Interviewer: The target is an SPFH domain-containing protein from Pasteurellaceae: MGLVTKYGEIVETKTAGLHWRSWLEDDIKFSTREQKITLGSFNESGDLTGGISAYTRDTQTVITALVITYKLTDPILVYKNYRTTDNMINQLIEPRSRQALEIVFSGYTAQRALENRAKLTTDITTQIREAVKGYPLEITAVQTVIQFN

The starting minibinder has 65 residues: DLEETIKKIENQIREIERDIRIGINAAKKEAKKGMGENPINSIKTVVEITISKVKRRIRTILDLL

Here is the predicted structure of the unmutated complex.
């Protein structure tokens, strides 16, 4: 399903099987196909410096980079609420991912997180899905890299 | 002008080299962590982040043309 806008107004919603619009002014394409976003970055030494900070149960600082795969379920609502996908990422996905990481890591010691990376990633994925529940997107996969301070 | 465009492309190519170097260093750190589980998923995630950055720079280069 696609959304077409001109001069910032919603022009027409296309039905399933026909999607997306040709944008003239925004460079925005509201695709319902899976999209990937990355949250976090590394410095020259390979240290994770742009990730999301949280504290473990034993009060160690952990920094996480995320690769989040999602798809839009209601492009009209995304446009109405956020205007751009970038705004949705910054206003919804990133803050809700931070909340999810804080919740999950509060239940892990640093040692348990390192020993149980598969379960940790599953818990993060579940918690991110819960944190965005009711919003016009579906999280289909989450990949993580974690580094302790 | 064409000279300025070529310089911008050159700068983007240098940034790609840096992004790859950073990705290699980050992947090496993931490999060395000594985590009890298979590190391949973490390394794959680092590679995906690196590829995402390089793709963005390639798009910037193409937009300059």
């Amino acid at each position: 399903m696609g959304l077409v806008t001109k001069y910032g107004e919603i022009v027409e919603t296309k039905t399933a099987g026909l999607h997306w619009r040709s944008w003239l002014e925004d460079d925005i394409k509201f695709s319902t196909r899976e999209q990937k976003i990355t949250l976090g970055s590394f410095n020259e030494s390979g240290d994770l410096t742009g990730g999301i900070s949280a504290y473990t149960r034993d009060t160690q600082t952990v920094i996480t980079a995320l690769v989040i795969t999602y798809k839009l379920t209601d492009p009209i609502l995304v446009y109405k609420n956020y205007r751009t996908t970038d705004n949705m990422i910054n206003q919804l996905i990133e803050p809700r991912s931070r909340q999810a990481l804080e919740i999950v890591f509060s239940g892990y010691t640093a040692q348990r997180a390192l020993e149980n990376r598969a379960k940790l990633t599953t818990d993060i994925t579940t918690q991110i899905r819960e944190a965005v529940k009711g919003y016009p997107l579906e999280i289909t996969a989450v990949q993580t890299v974690i580094q302790f301070n | 002008d064409l000279e300025e465009t070529i310089k911008k492309i050159e700068n983007q190519i240098r940034e790609i080299e840096r992004d790859i170097r950073i990705g290699i260093n980050a992947a090496k750190k993931e490999a060395k962590k000594g985590m009890g589980e298979n590190p391949i998923n973490s390394i794959k995630t680092v590679v995906e982040i690196t590829i995402s950055k390089v793709k963005r720079r390639i798009r910037t280069i193409l937009d300059l043309l």

Where do they meet?

Designer: Two binder helices lie across the target's strands and an adjoining loop. Binder Ile22, Ala26, Val46 and Ile49 surround target Phe42, with salt bridges nearby to target Lys36, Glu44 and Asp47. Every structure and change in binding here is computed, not measured.

Interviewer: Each variant alters the best binder so far, the parent sequence. What is the expected affinity change for Lys33→Arg, Thr45→Ile and Ser52→Lys?

Designer: A decrease. Arg33 trades a hydrogen bond to the target's backbone for contact with its Gln147, while Lys52 gains a backbone bond. On the second helix, Ile45 reaches target Val67, but binder Ile49 loses that contact and Val46 leaves target Val145, which may outweigh the gains.

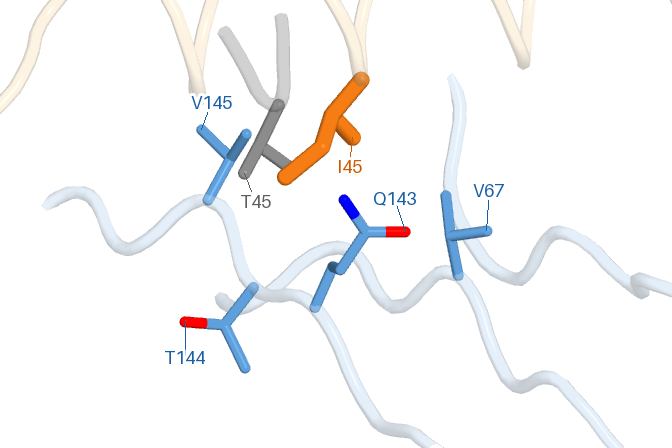
Thr45→Ile, old side chain gray and new orange, with target Val67, Gln143, Thr144 and Val145 in blue. The close-ups each come from a single predicted structure, whose polar contacts are dashed; the discussion ignores those that don't recur across predictions.

Interviewer: Does Ser42→Gln with Ile49→Val improve predicted binding?

Designer: No, it is neither better nor worse, so the parent stays. Gln42 meets target Arg117, while the shorter Val49 gives up target Val67 but keeps Thr38 and Phe42.

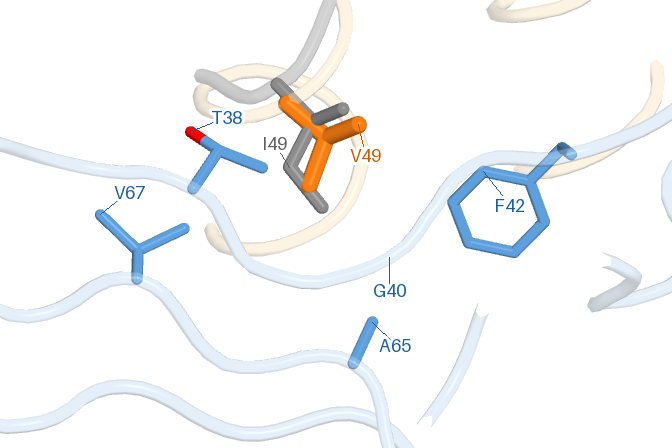
Ile49→Val beside target Thr38, Phe42 and Val67.

Interviewer: True or false: with Lys53→His, predicted binding falls below the parent's.

Designer: False; it is about equal, and lysine stays. Either side chain on this second-helix position only grazes the target around Ser41.

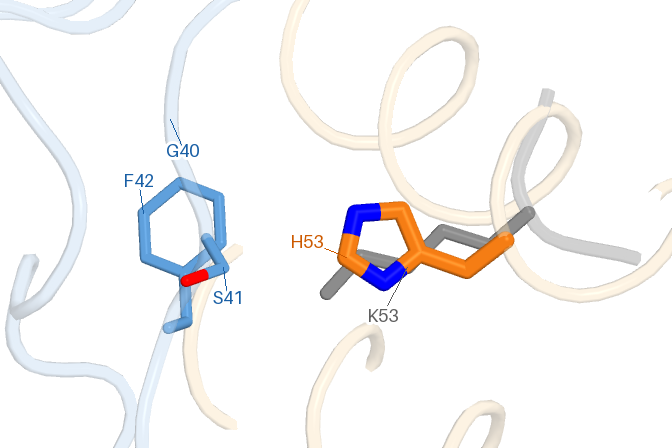
Lys53→His beside target Gly40, Ser41 and Phe42.

Interviewer: How is affinity expected to change with Arg18→Leu and Glu48→Trp?

Designer: It decreases. Both new side chains touch the target, but the salt bridges from binder Arg18 and Arg21 to target Glu44 disappear, as do Glu48's bonds to target Lys36 and Gln143. Hydrophobic contact seems a poor replacement for these polar pairings.

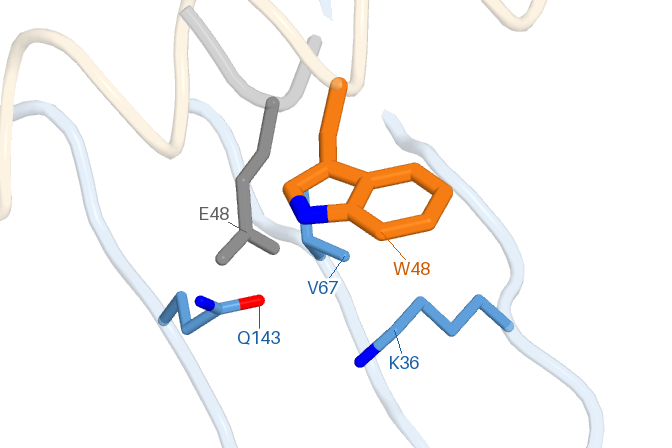
Glu48→Trp beside target Lys36, Val67 and Gln143.

Interviewer: Are Arg18→Phe, Lys29→Glu and Glu30→Arg a predicted improvement?

Designer: No, a large regression, with no reliable placement on the target. These first-helix substitutions remove positive partners for target Glu44 and Asp47, and Glu29 may repel the latter.

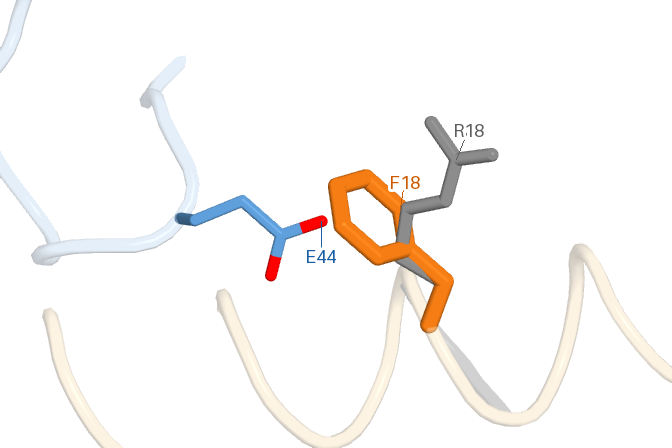
Arg18→Phe, overlaid on the parent's pose, near target Glu44.

Interviewer: True or false: Pro39→Lys with Thr45→Asp weakens modelled binding.

Designer: True, greatly, and the binder's position becomes uncertain. Pro39 only brushes target Arg117, whereas Thr45 rests on the target strand from Gln143 to Val145. Burying a charge there could be costly, though losing the proline may also matter.

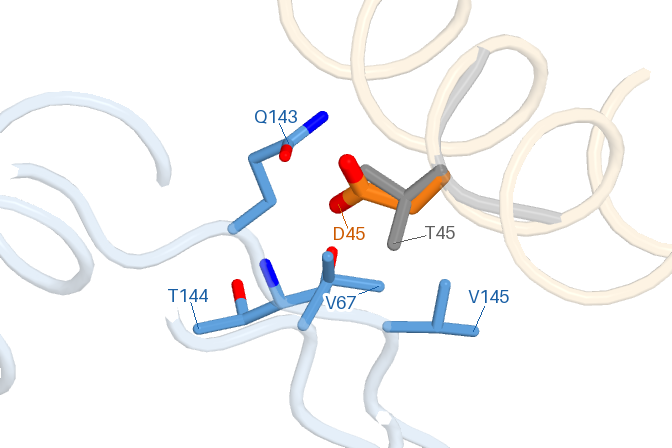
Thr45→Asp, overlaid on the parent's pose, near target Val67, Gln143, Thr144 and Val145.

Interviewer: What should Ile22→Ser and Ser42→Thr do to computed affinity?

Designer: Increase it, and this variant becomes the parent sequence. Where Ile22 offers only packing, Ser22 hydrogen-bonds to the backbone of target Asn43 and Glu44. Thr42, with its extra methyl group, settles against target Val145. Either substitution could be responsible.

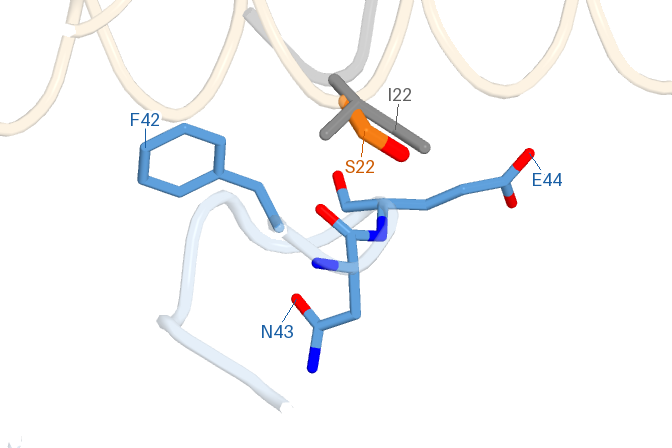
Ile22→Ser beside target Phe42, Asn43 and Glu44.

Interviewer: On this new parent, does Lys53→His improve predicted binding?

Designer: Yes, and it is carried forward. His53 keeps the contact lysine now makes with target Ser41 and adds a hydrogen bond to the backbone of target Gly40. Binder Ser22 also gains one to target Phe42's backbone. The same substitution is neutral in the starting design, so its value apparently depends on how the rest of the binder sits.

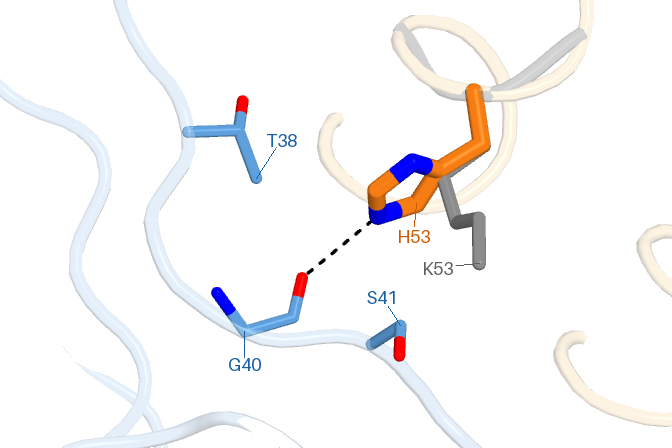
Lys53→His beside target Thr38, Gly40 and Ser41.

Interviewer: True or false: with Thr5→Ile, the binder is expected to bind less well.

Designer: False; it is predicted to bind just as well. Neither residue, early in the first helix, makes lasting contact with the target. Threonine stays.

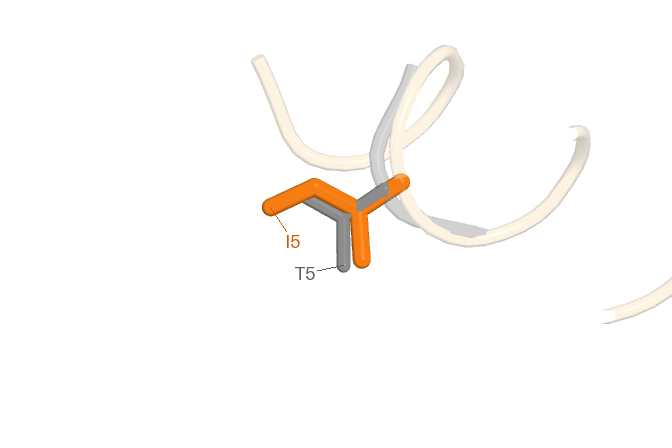
Thr5→Ile, with no target residue close enough to draw.

Interviewer: What is the expected affinity change for Ala26→Leu?

Designer: A large decrease. Leucine still touches target Phe42 and Gly46, but binder Ser22 loses its bond to Phe42's backbone, and Glu48 loses packing against target Lys36. The extra bulk probably shifts a helix that needs to sit close.

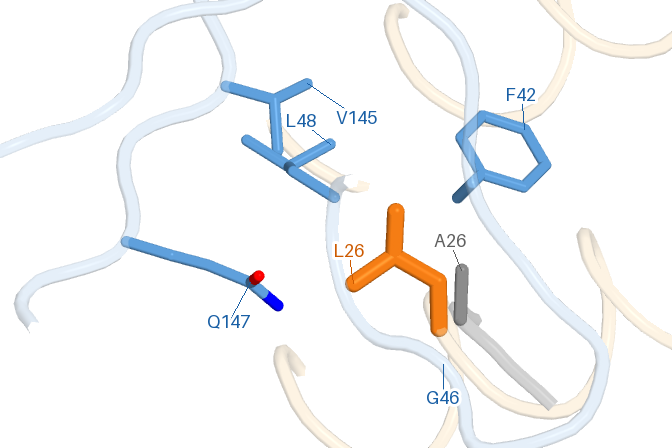
Ala26→Leu beside target Phe42, Gly46 and Val145.

Interviewer: Do Glu37→Asp, Val46→Leu and Glu48→Asp improve modelled binding?

Designer: No, it is far worse. Asp37 swaps target Arg117 for the backbone of Ala118, and binder Thr42 loses target Val145. Yet Leu46 keeps valine's partners, and Asp48 keeps the salt bridge and hydrogen bond, so the contacts hardly explain so large a drop.

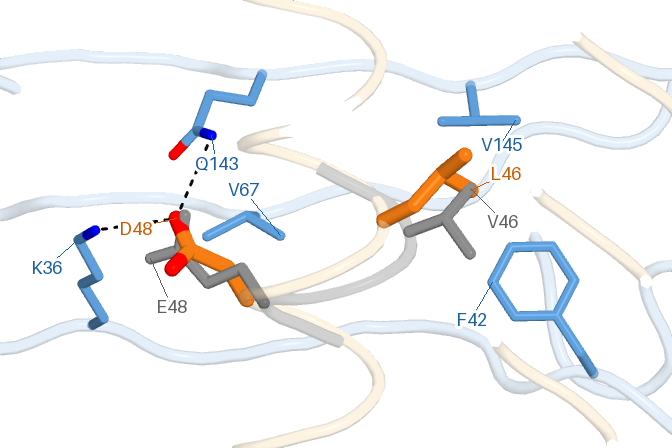
Glu48→Asp and Val46→Leu beside target Lys36, Phe42, Gln143 and Val145.

Interviewer: True or false: Ala26→Gln, Glu30→Asp and Val46→Ile lower predicted affinity.

Designer: True, sharply, and no dependable complex emerges. Glu30 is peripheral, but Ala26 and Val46 both lie against target Phe42, so enlarging them plausibly crowds its ring.

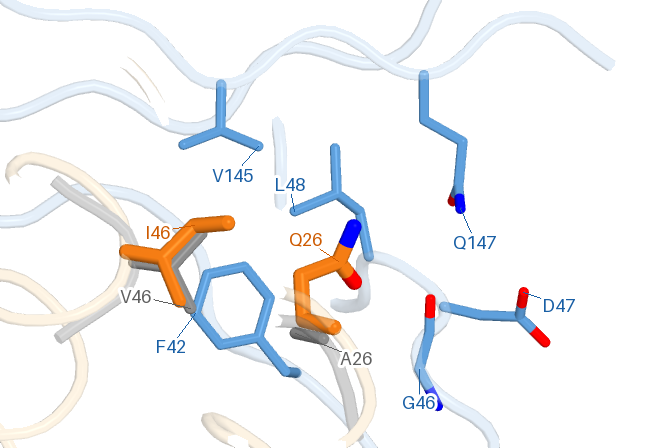
Ala26→Gln and Val46→Ile beside target Phe42, Gly46 and Val145.

Interviewer: What change in affinity is expected from Glu17→Lys, Ser22→His and Pro39→Glu?

Designer: An increase, and all three enter the parent sequence. His22 keeps one of serine's three backbone bonds, to target Phe42, and both packs against and hydrogen-bonds to target Glu44, although binder Arg18 loses its salt bridge there. Lys17 and Glu39 make no consistent target contact, so histidine is the likeliest contributor, but this variant doesn't isolate it.

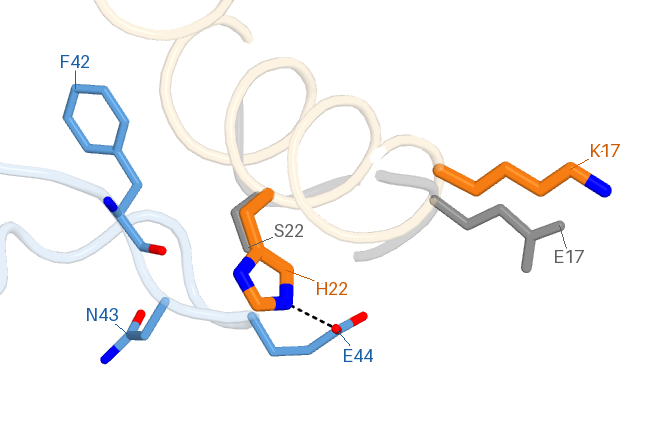
Ser22→His and Glu17→Lys, with target Phe42, Asn43 and Glu44.

Interviewer: Is Asn38→Asp a predicted improvement?

Designer: No, it comes out about even, and asparagine stays. Both residues lean on target Arg117. Binder Glu30 and Glu39 gain salt bridges to that arginine, but such pairs may add little where water competes for them.

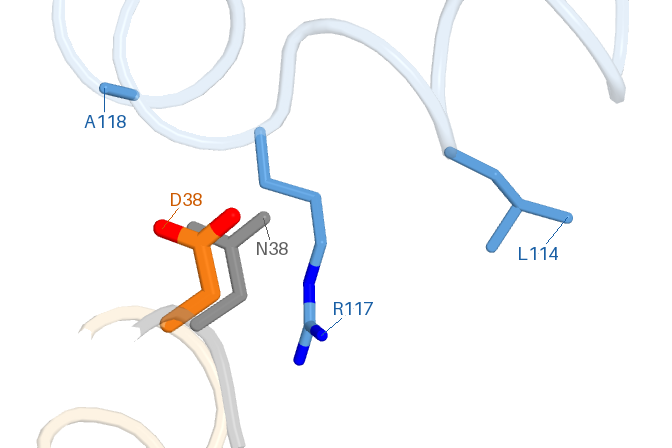
Asn38→Asp beside target Leu114, Arg117 and Ala118.

Interviewer: True or false: with Glu48→Gln and Ile49→Leu, modelled binding falls short of the parent's.

Designer: True, it is weaker. Gln48 still hydrogen-bonds to target Gln143 but loses the salt bridge to target Lys36 and the packing against Lys36 and Val67. Leu49 keeps isoleucine's partners, which suggests that position 48 accounts for more of the loss.

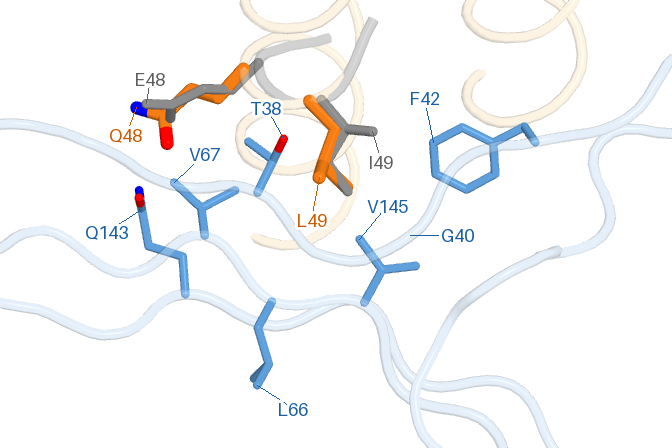
Ile49→Leu and Glu48→Gln beside target Thr38, Phe42, Val67 and Gln143.

Interviewer: What is the expected affinity change for His22→Gln?

Designer: A decrease. Glutamine covers the same target residues, Phe42 to Glu44, but makes neither of histidine's hydrogen bonds, and binder Arg21 loses packing against Glu44. Polarity alone seems insufficient without the geometry to form those bonds.

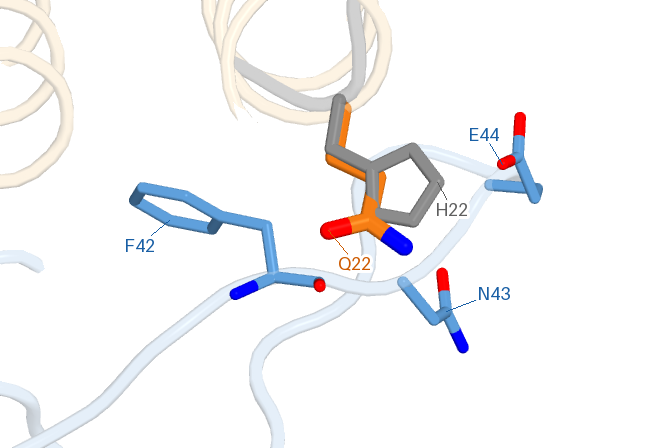
His22→Gln beside target Phe42, Asn43 and Glu44.

Interviewer: Does Glu48→Ile with Ile49→Pro improve predicted binding?

Designer: No, it is a large regression, without a trustworthy bound structure. Isoleucine cannot reproduce glutamate's bonds to target Lys36 and Gln143, and proline probably distorts the second helix where it covers target Thr38, Phe42 and Val67.

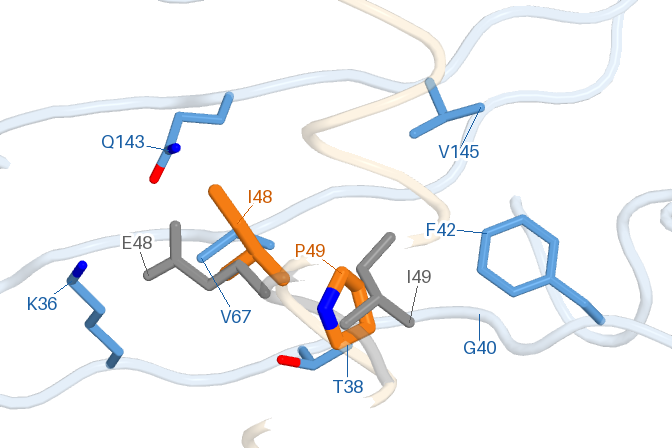
Ile49→Pro and Glu48→Ile, overlaid on the parent's pose, near target Lys36, Phe42 and Val67.

Interviewer: Which design is best overall?

Designer: The one carrying Glu17→Lys, Ile22→His, Pro39→Glu, Ser42→Thr and Lys53→His. It is predicted to bind far better than the start, with a confidently modelled interface: DLEETIKKIENQIREIKRDIRHGINAAKKEAKKGMGENEINTIKTVVEITISHVKRRIRTILDLL

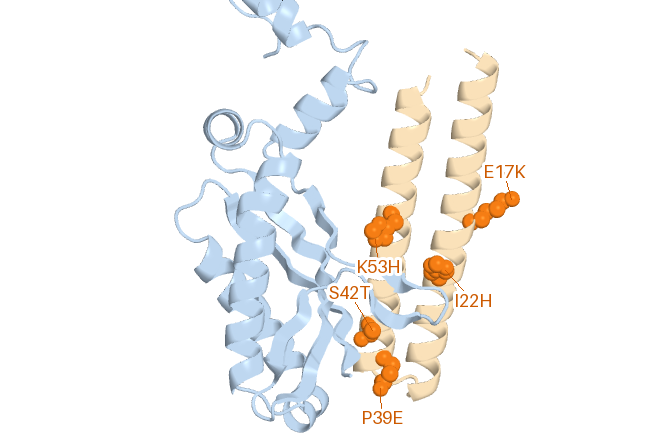
The final complex, target pale blue and binder pale orange, with side chains that differ from the start as orange spheres.

Interviewer: What does this target want from a binder?

Designer: The predictions favor a snug hydrophobic patch around target Phe42, Val67 and Val145. The binder supplies a small Ala26, with Val46 and Ile49 beside it and uncharged threonines at 42 and 45. Valine at 49 appears tolerated.

Around that patch, they favor well-placed hydrogen bonds, from binder His22 to target Glu44 and the backbone of Phe42, and from binder His53 to the backbone of target Gly40. They also favor complementary charges: binder Arg21, Lys29 and Glu48 facing target Glu44, Asp47 and Lys36, respectively.

They disfavor bulk at binder position 26 and glutamine in place of His22, each shown by a single substitution. Enlarging Val46, replacing Glu48, stripping the first helix of its positive contacts, or placing aspartate at 45 or proline at 49 also looks unfavorable, though those changes appear only alongside others.